The target is an NAD(P)-binding domain-containing protein from Micrococcales: MRVVIVGASGRSGGAAVAHALAAGHEVVSVVRRPESAPEGTIVATADARDVAGLTAALRGADAVISTIGHVRADGDVVLLQEGMTALLAAMDAAGVARVIAVSASGAYVAQDDPLSRFVAKPILERVLKANNTDTRAMDAALAASAAEWTSLRPSRLIPGTGGADYRVSVDRTVRWHYSTRFDTVGRAAVQALSRPEWIRHAVYITE

The starting design is a 73-residue minibinder: DDDDDDDDDEELKELQELTKKAQPKLIKLAEAVKKLDYDEKEKAYKKTIKESKDHPKLQKIYKTLFDIMLQFF

This is the structural model for those sequences.
Amino acid sequence: MRVVIVGASGRSGGAAVAHALAAGHEVVSVVRRPESAPEGTIVATADARDVAGLTAALRGADAVISTIGHVRADGDVVLLQEGMTALLAAMDAAGVARVIAVSASGAYVAQDDPLSRFVAKPILERVLKANNTDTRAMDAALAASAAEWTSLRPSRLIPGTGGADYRVSVDRTVRWHYSTRFDTVGRAAVQALSRPEWIRHAVYITE
Amino acid sequence: DDDDDDDDDEELKELQELTKKAQPKLIKLAEAVKKLDYDEKEKAYKKTIKESKDHPKLQKIYKTLFDIMLQFF
């Protein structure tokens, strides 16, 4: 397949590139600076909100993987919403239907997780409200679209490569005390390309 | 990792009470940490866990907070 990867210079994006190349896909890396593009990819220089640049990158593509995230929680807190809005417009213009979007399980607090409800929520609901709102707005834009989307929702992100099989919970949240390697996020995003049962679903993953 | 034990309910109540008592300090910590990039957040996490090793309940509260804060990257 030809797969476009937005956020390809990030930790999850770089992992998705590596796994897509290993699977024999042709990869287009969307990056802000061309020197940051992973080796072995076609380089597309575009900002996450650049509809024209994203449309050009998507021409002839079979699917897109978006790994855009908040670099800092107090940074650009409309990035995911505006980036996904731009990506969906570019997908429509280029005739690309399939998108894998990396979201976050932490934006969706399970009411049956007592540590989350009674310990984390009273503190972080104020502090991370804007970040969680942006993440949920991205997922709402996907849900409102006609795209063949998957919202991939990893638990706490950690560095490292390899790992065993990851656990999957479709449309059901996971507990926050589990963790997911960036490498595993990239691998799961690429595996989602061959998972039609994940189309128009939230897919929670954890190791 | 089945947490059905009634002793877990009593520990949760103690953690909740400690969270309420420490809430201004915990909010201040979370506000400071959210300004950090991933590598700086990981350093802050490791430091916080190490410095709270003699306070197991407080350490568990910190771990819970960082488990969420490390999902934004």

The site has a largely hydrophobic stretch, including target Leu115, Ile123, Leu124 and Val127, which the binder's first and third helices cover. Its second helix meets a more polar region around target Arg11 and Arg156. All structures and binding outcomes here are computed predictions, not laboratory measurements.

## Design 1: Gln23

Problem: What happens when binder glutamine 23 is mutated to tryptophan?

Solution: The design is predicted to bind worse. This first-helix position keeps target Ile123 and adds Pro122, but binder Thr19 loses target Ile123 and binder Leu65 loses target Leu124. The bulky ring may disturb its neighbours' packing.

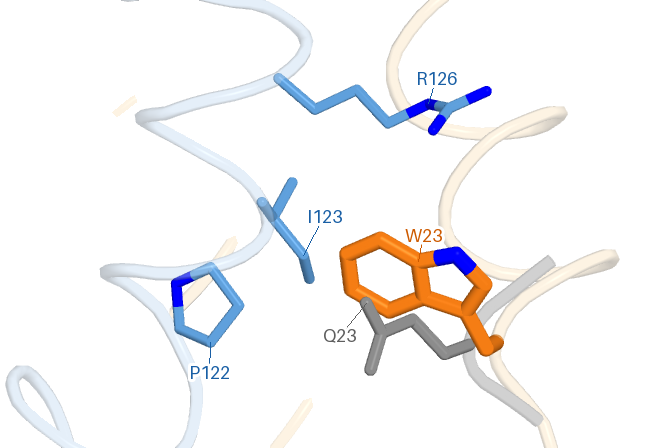
Glutamine 23 (gray, old) to tryptophan (orange, new), with target Pro122, Ile123 and Arg126 in blue. In every panel, a dashed line is a polar contact in that particular model; a bond that most other predictions lack is treated as absent in the text.

## Design 2: Leu15, Lys35, Asp37

Problem: What about leucine 15 to lysine, lysine 35 to leucine and aspartate 37 to glutamate?

Solution: Binding is far less likely, by the model. Binder Lys35 originally lies against target Asp74, so leucine may forfeit a charge attraction. The variant has no reliable pose, however, and no mutation can be singled out.

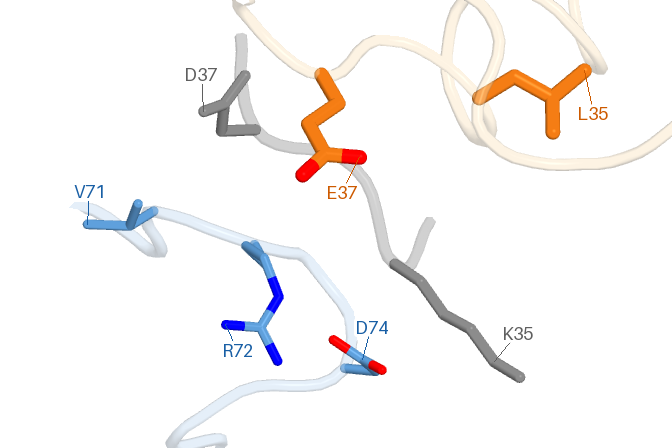
Lysine 35 to leucine and aspartate 37 to glutamate, overlaid on the earlier pose beside target Val71, Arg72 and Asp74.

## Design 3: Leu26, Ala30, Tyr38

Problem: How do leucine 26 to glutamine, alanine 30 to glycine and tyrosine 38 to tryptophan fare?

Solution: They bring a large predicted loss, with no dependable placement. The original residues meet target Ile123, Val127 and Phe182, respectively. Added polarity, a helix loosened by glycine or an oversized ring could each contribute.

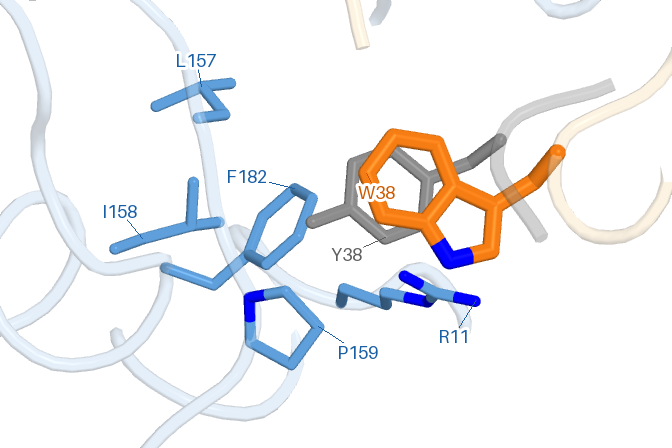
Tyrosine 38 to tryptophan, near target Arg11, Leu157 and Phe182.

## Design 4: Thr19

Problem: Does threonine 19 to tryptophan suit the first helix?

Solution: Predicted binding is worse. Tryptophan trades target Ile123 for Val119, Pro122 and a hydrogen bond to the Phe118 backbone. Binder Gln23 and Leu26 also lose target Ile123, suggesting that this packing outweighs the new contacts.

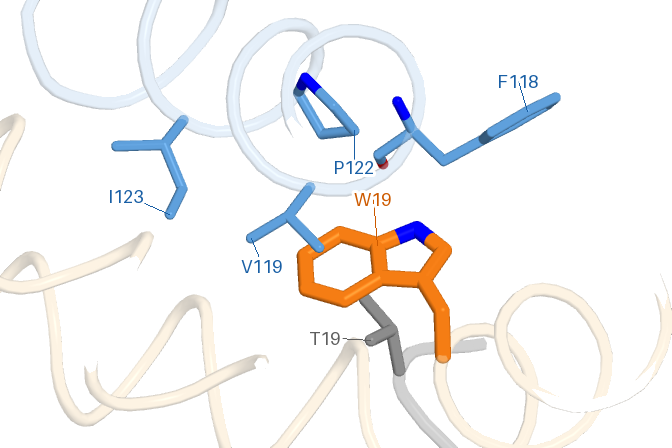
Threonine 19 to tryptophan, near target Phe118, Val119, Pro122 and Ile123.

## Design 5: Asp1, Asp5, Phe73

Problem: What comes of aspartate 1 to serine, aspartate 5 to leucine and phenylalanine 73 to glutamine?

Solution: The design is predicted to bind better, and all three carry forward. Positions 1 and 5 make no lasting contact. At the C-terminus, a backbone hydrogen bond with target His70 gives way to a hydrogen bond with Ser12 and packing against Leu157. An amide plausibly suits this partly polar spot, though its effect is not isolated.

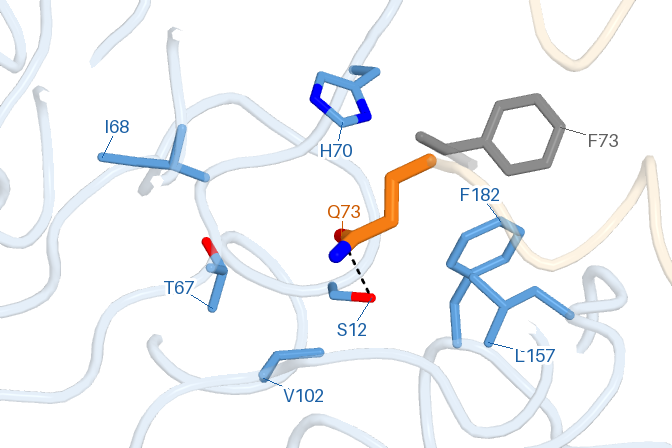
Phenylalanine 73 to glutamine, near target Ser12, His70 and Leu157.

## Design 6: Leu36, Thr64, Gln71

Problem: How does the best design so far take leucine 36 to isoleucine, threonine 64 to valine and glutamine 71 to isoleucine?

Solution: It is predicted to bind far worse, and its pose becomes uncertain. Binder Gln71 hydrogen-bonds to the target Gly106 backbone, which isoleucine's side chain cannot do. That is one possible cause among the three mutations.

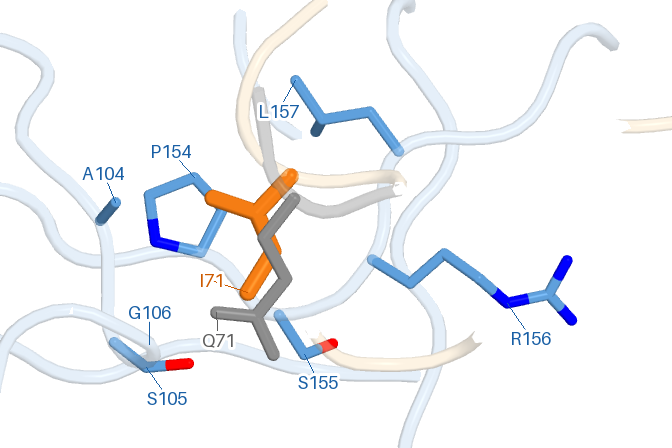
Glutamine 71 to isoleucine, near target Gly106, Ser155 and Arg156.

## Design 7: Leu26

Problem: What does leucine 26 to alanine do alone?

Solution: The predicted loss is large. Alanine still reaches target Ile123, while binder Gln23 no longer does. Leucine's larger side chain probably fills hydrophobic space that a methyl group leaves empty.

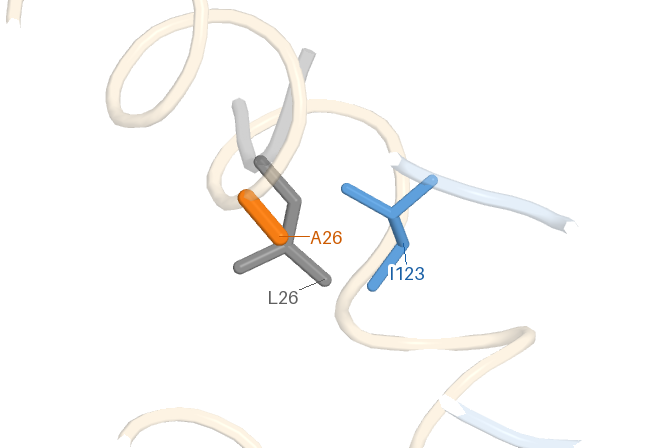
Leucine 26 to alanine, beside target Ile123.

## Design 8: Leu15, Ile27, Glu31

Problem: What follows from leucine 15 to lysine, isoleucine 27 to valine and glutamate 31 to alanine?

Solution: The model finds binding far less likely and settles on no clear pose. Shortening binder Ile27 and Glu31 may thin the packing over target Ile123 and Val127, while lysine puts a charge near hydrophobic target Leu115.

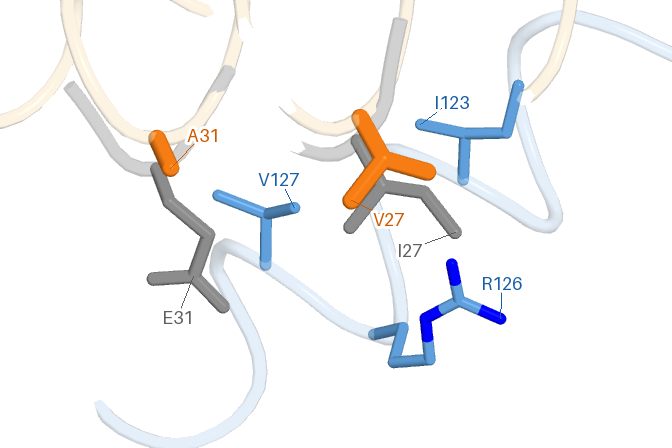
Isoleucine 27 to valine and glutamate 31 to alanine, near target Ile123, Arg126 and Val127.

## Design 9: Leu26, Leu36, Asp37

Problem: How about leucine 26 to tyrosine, leucine 36 to tryptophan and aspartate 37 to methionine?

Solution: Predicted binding is far worse, with no trustworthy pose. Tyrosine might crowd target Ile123, or the other mutations might distort the binder loop near target Val71 and Arg72.

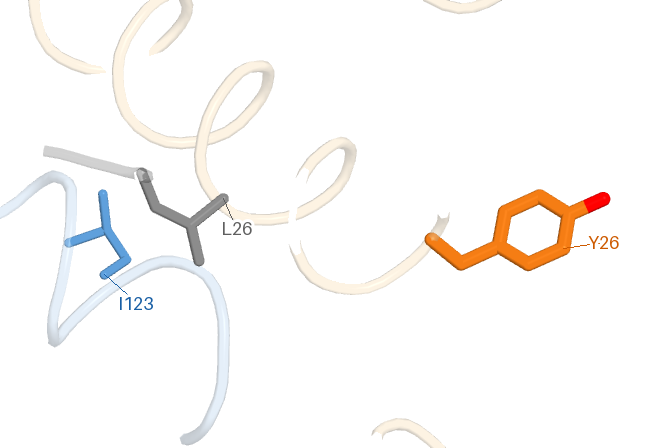
Leucine 26 to tyrosine, overlaid on the earlier pose beside target Ile123.

## Design 10: Tyr38

Problem: What is the effect of tyrosine 38 to glutamine, in the second helix?

Solution: A large predicted loss follows. Glutamine keeps the hydrogen bond to the target Leu157 backbone and contact with Phe182, but loses packing against Arg11, Leu157 and Pro159. The ring's broad surface appears to matter.

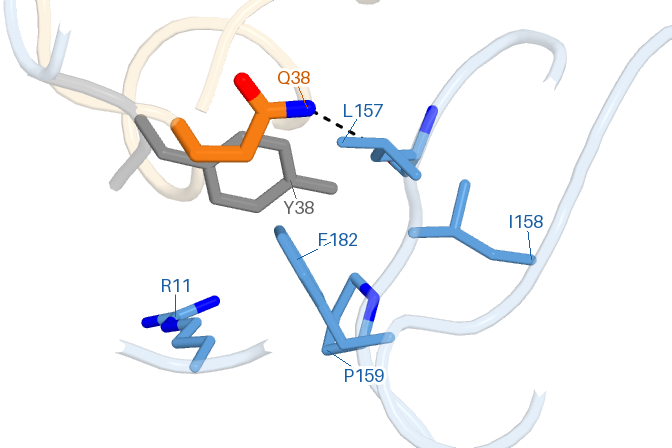
Tyrosine 38 to glutamine, near target Arg11, Leu157, Pro159 and Phe182.

## Design 11: Ile27

Problem: Where does isoleucine 27 to leucine lead?

Solution: Predicted binding is about the same, so isoleucine stays. Both side chains rest on target Ile123, and their similar hydrophobic bulk seems sufficient.

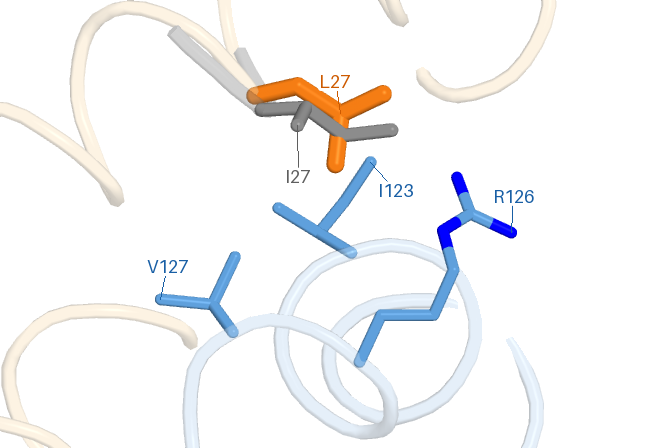
Isoleucine 27 to leucine, near target Ile123, Arg126 and Val127.

## Design 12: Leu36

Problem: How does leucine 36 to glutamate fare, in the loop after the first helix?

Solution: The design is far less likely to bind, by the model, and cannot be placed reliably. Leucine only grazes target Val71 and Arg72, so contacts do not explain this. It may support the binder's own fold.

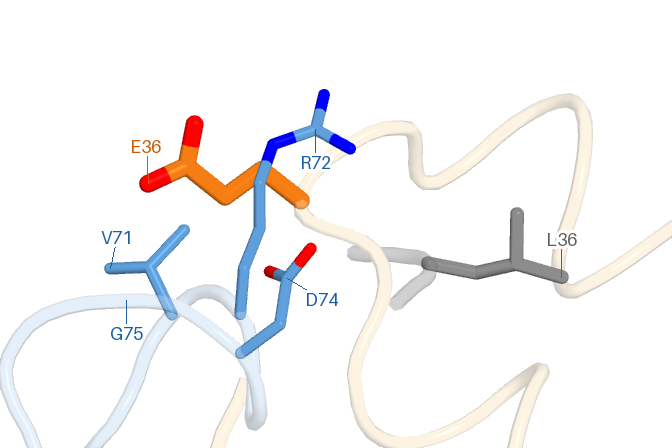
Leucine 36 to glutamate, overlaid on the earlier pose beside target Val71, Arg72 and Asp74.

## Design 13: Asp6, Asp67, Gln71

Problem: What happens with aspartate 6 to glutamate, aspartate 67 to asparagine and glutamine 71 to threonine?

Solution: They give a predicted gain, and all are kept. Binder Asn67 replaces a salt bridge to target Arg156 with hydrogen bonds to Arg156 and the Trp176 backbone. Binder Thr71 retains the bond to target Gly106, and its smaller size may let binder Phe72 make its new contacts with target Ala104, Gly106 and Ala107. Binder Glu6 has no steady contact. No mutation earns the credit alone.

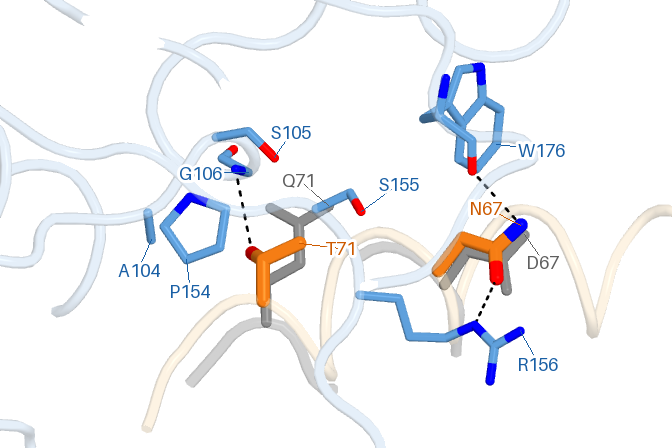
Glutamine 71 to threonine and aspartate 67 to asparagine, near target Gly106, Arg156 and Trp176.

## Design 14: Leu15, Leu26, Leu65

Problem: What about leucine 15 to asparagine, leucine 26 to methionine and leucine 65 to glutamate?

Solution: This is predicted to bind far worse than the best design so far, with no convincing pose. Binder Leu65 sits against target Ala120, Ile123 and Leu124, where burying a charge is probably costly. The other mutations may contribute too.

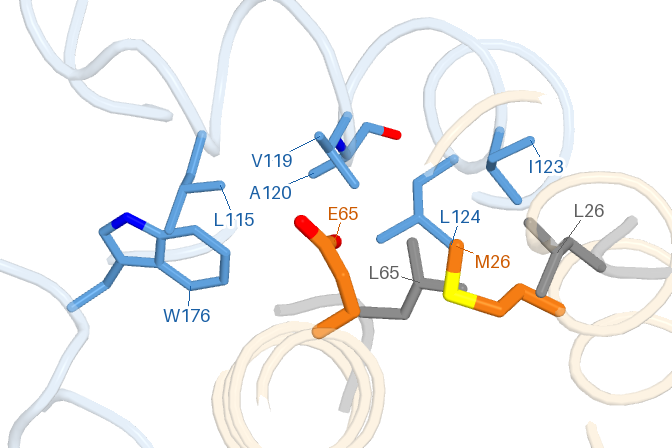
Leucine 65 to glutamate and leucine 26 to methionine, overlaid on the earlier pose beside target Ala120, Ile123 and Leu124.

## Design 15: Asp7

Problem: What does aspartate 7 to valine do in the N-terminal tail?

Solution: Binding is more likely, by the model, and valine is kept. Aspartate has no stable partner, whereas valine nestles against target Leu115 and Trp176. This hydrophobic contact seems to anchor the tail: binder Asp3 gains a salt bridge to target Arg156, and binder Asp4 a hydrogen bond to target His177.

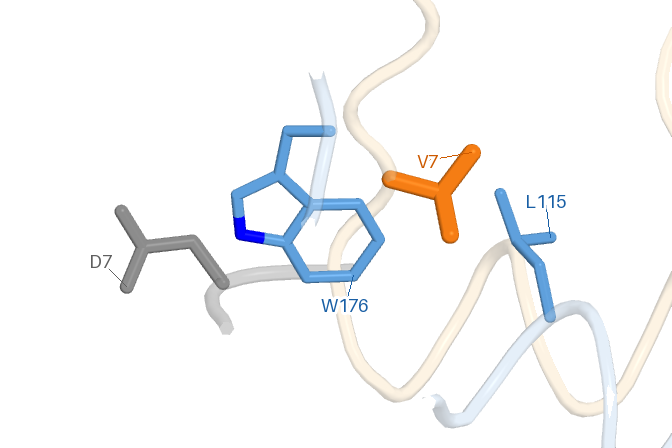
Aspartate 7 to valine, with the old binder overlaid on the new pose beside target Leu115 and Trp176.

## Design 16: Leu12

Problem: How does the first helix take leucine 12 to isoleucine?

Solution: Predicted binding is essentially unchanged, and leucine stays. Either residue covers target Pro114, Leu115 and Phe118, suggesting that branching matters little here.

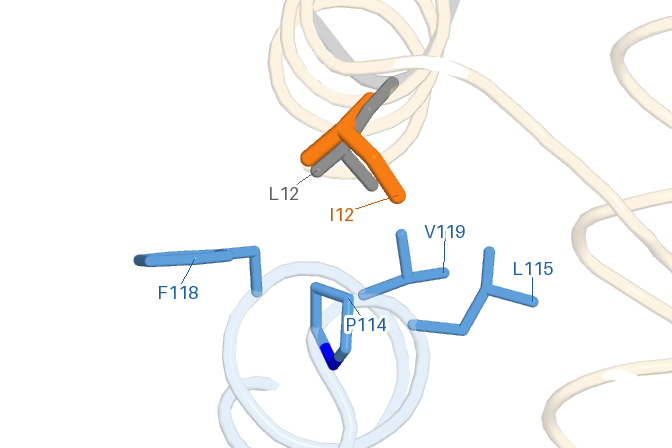
Leucine 12 to isoleucine, near target Pro114, Leu115 and Phe118.

## What the target wants

The best design overall combines the mutations of designs 5, 13 and 15. It has a confidently modelled interface and is predicted to bind far better than the start: SDDDLEVDDEELKELQELTKKAQPKLIKLAEAVKKLDYDEKEKAYKKTIKESKDHPKLQKIYKTLFNIMLTFQ

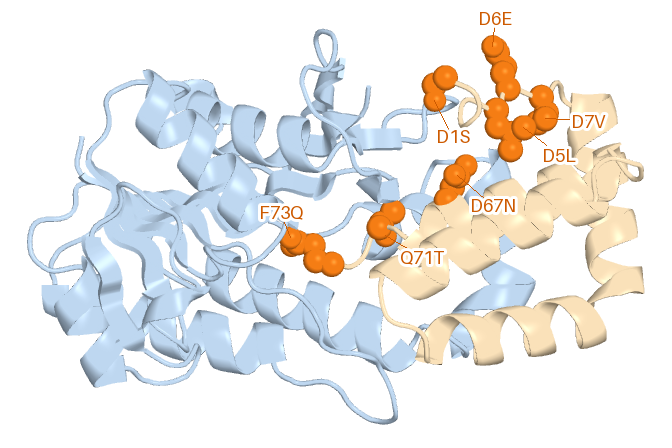
The final complex, with the target pale blue, the binder pale orange and side chains that differ from the start as orange spheres.

The predictions favor hydrophobic cover from target Leu115 to Val127, supplied by binder Val7, Leu26 and Leu65, with leucine or isoleucine at 12 and 27. They also favor binder Tyr38, which combines ring packing with a hydrogen bond to target Leu157. Near the binder's C-terminus they prefer neutral polar Asn67, Thr71 and Gln73, although these are tested only in combinations.

They disfavor tryptophan at binder positions 19 and 23, alanine at 26, glutamine at 38 and glutamate at 36, despite that loop position's slight contact. Less certainly, they also argue against polar or charged replacements for binder Leu15 and Leu65.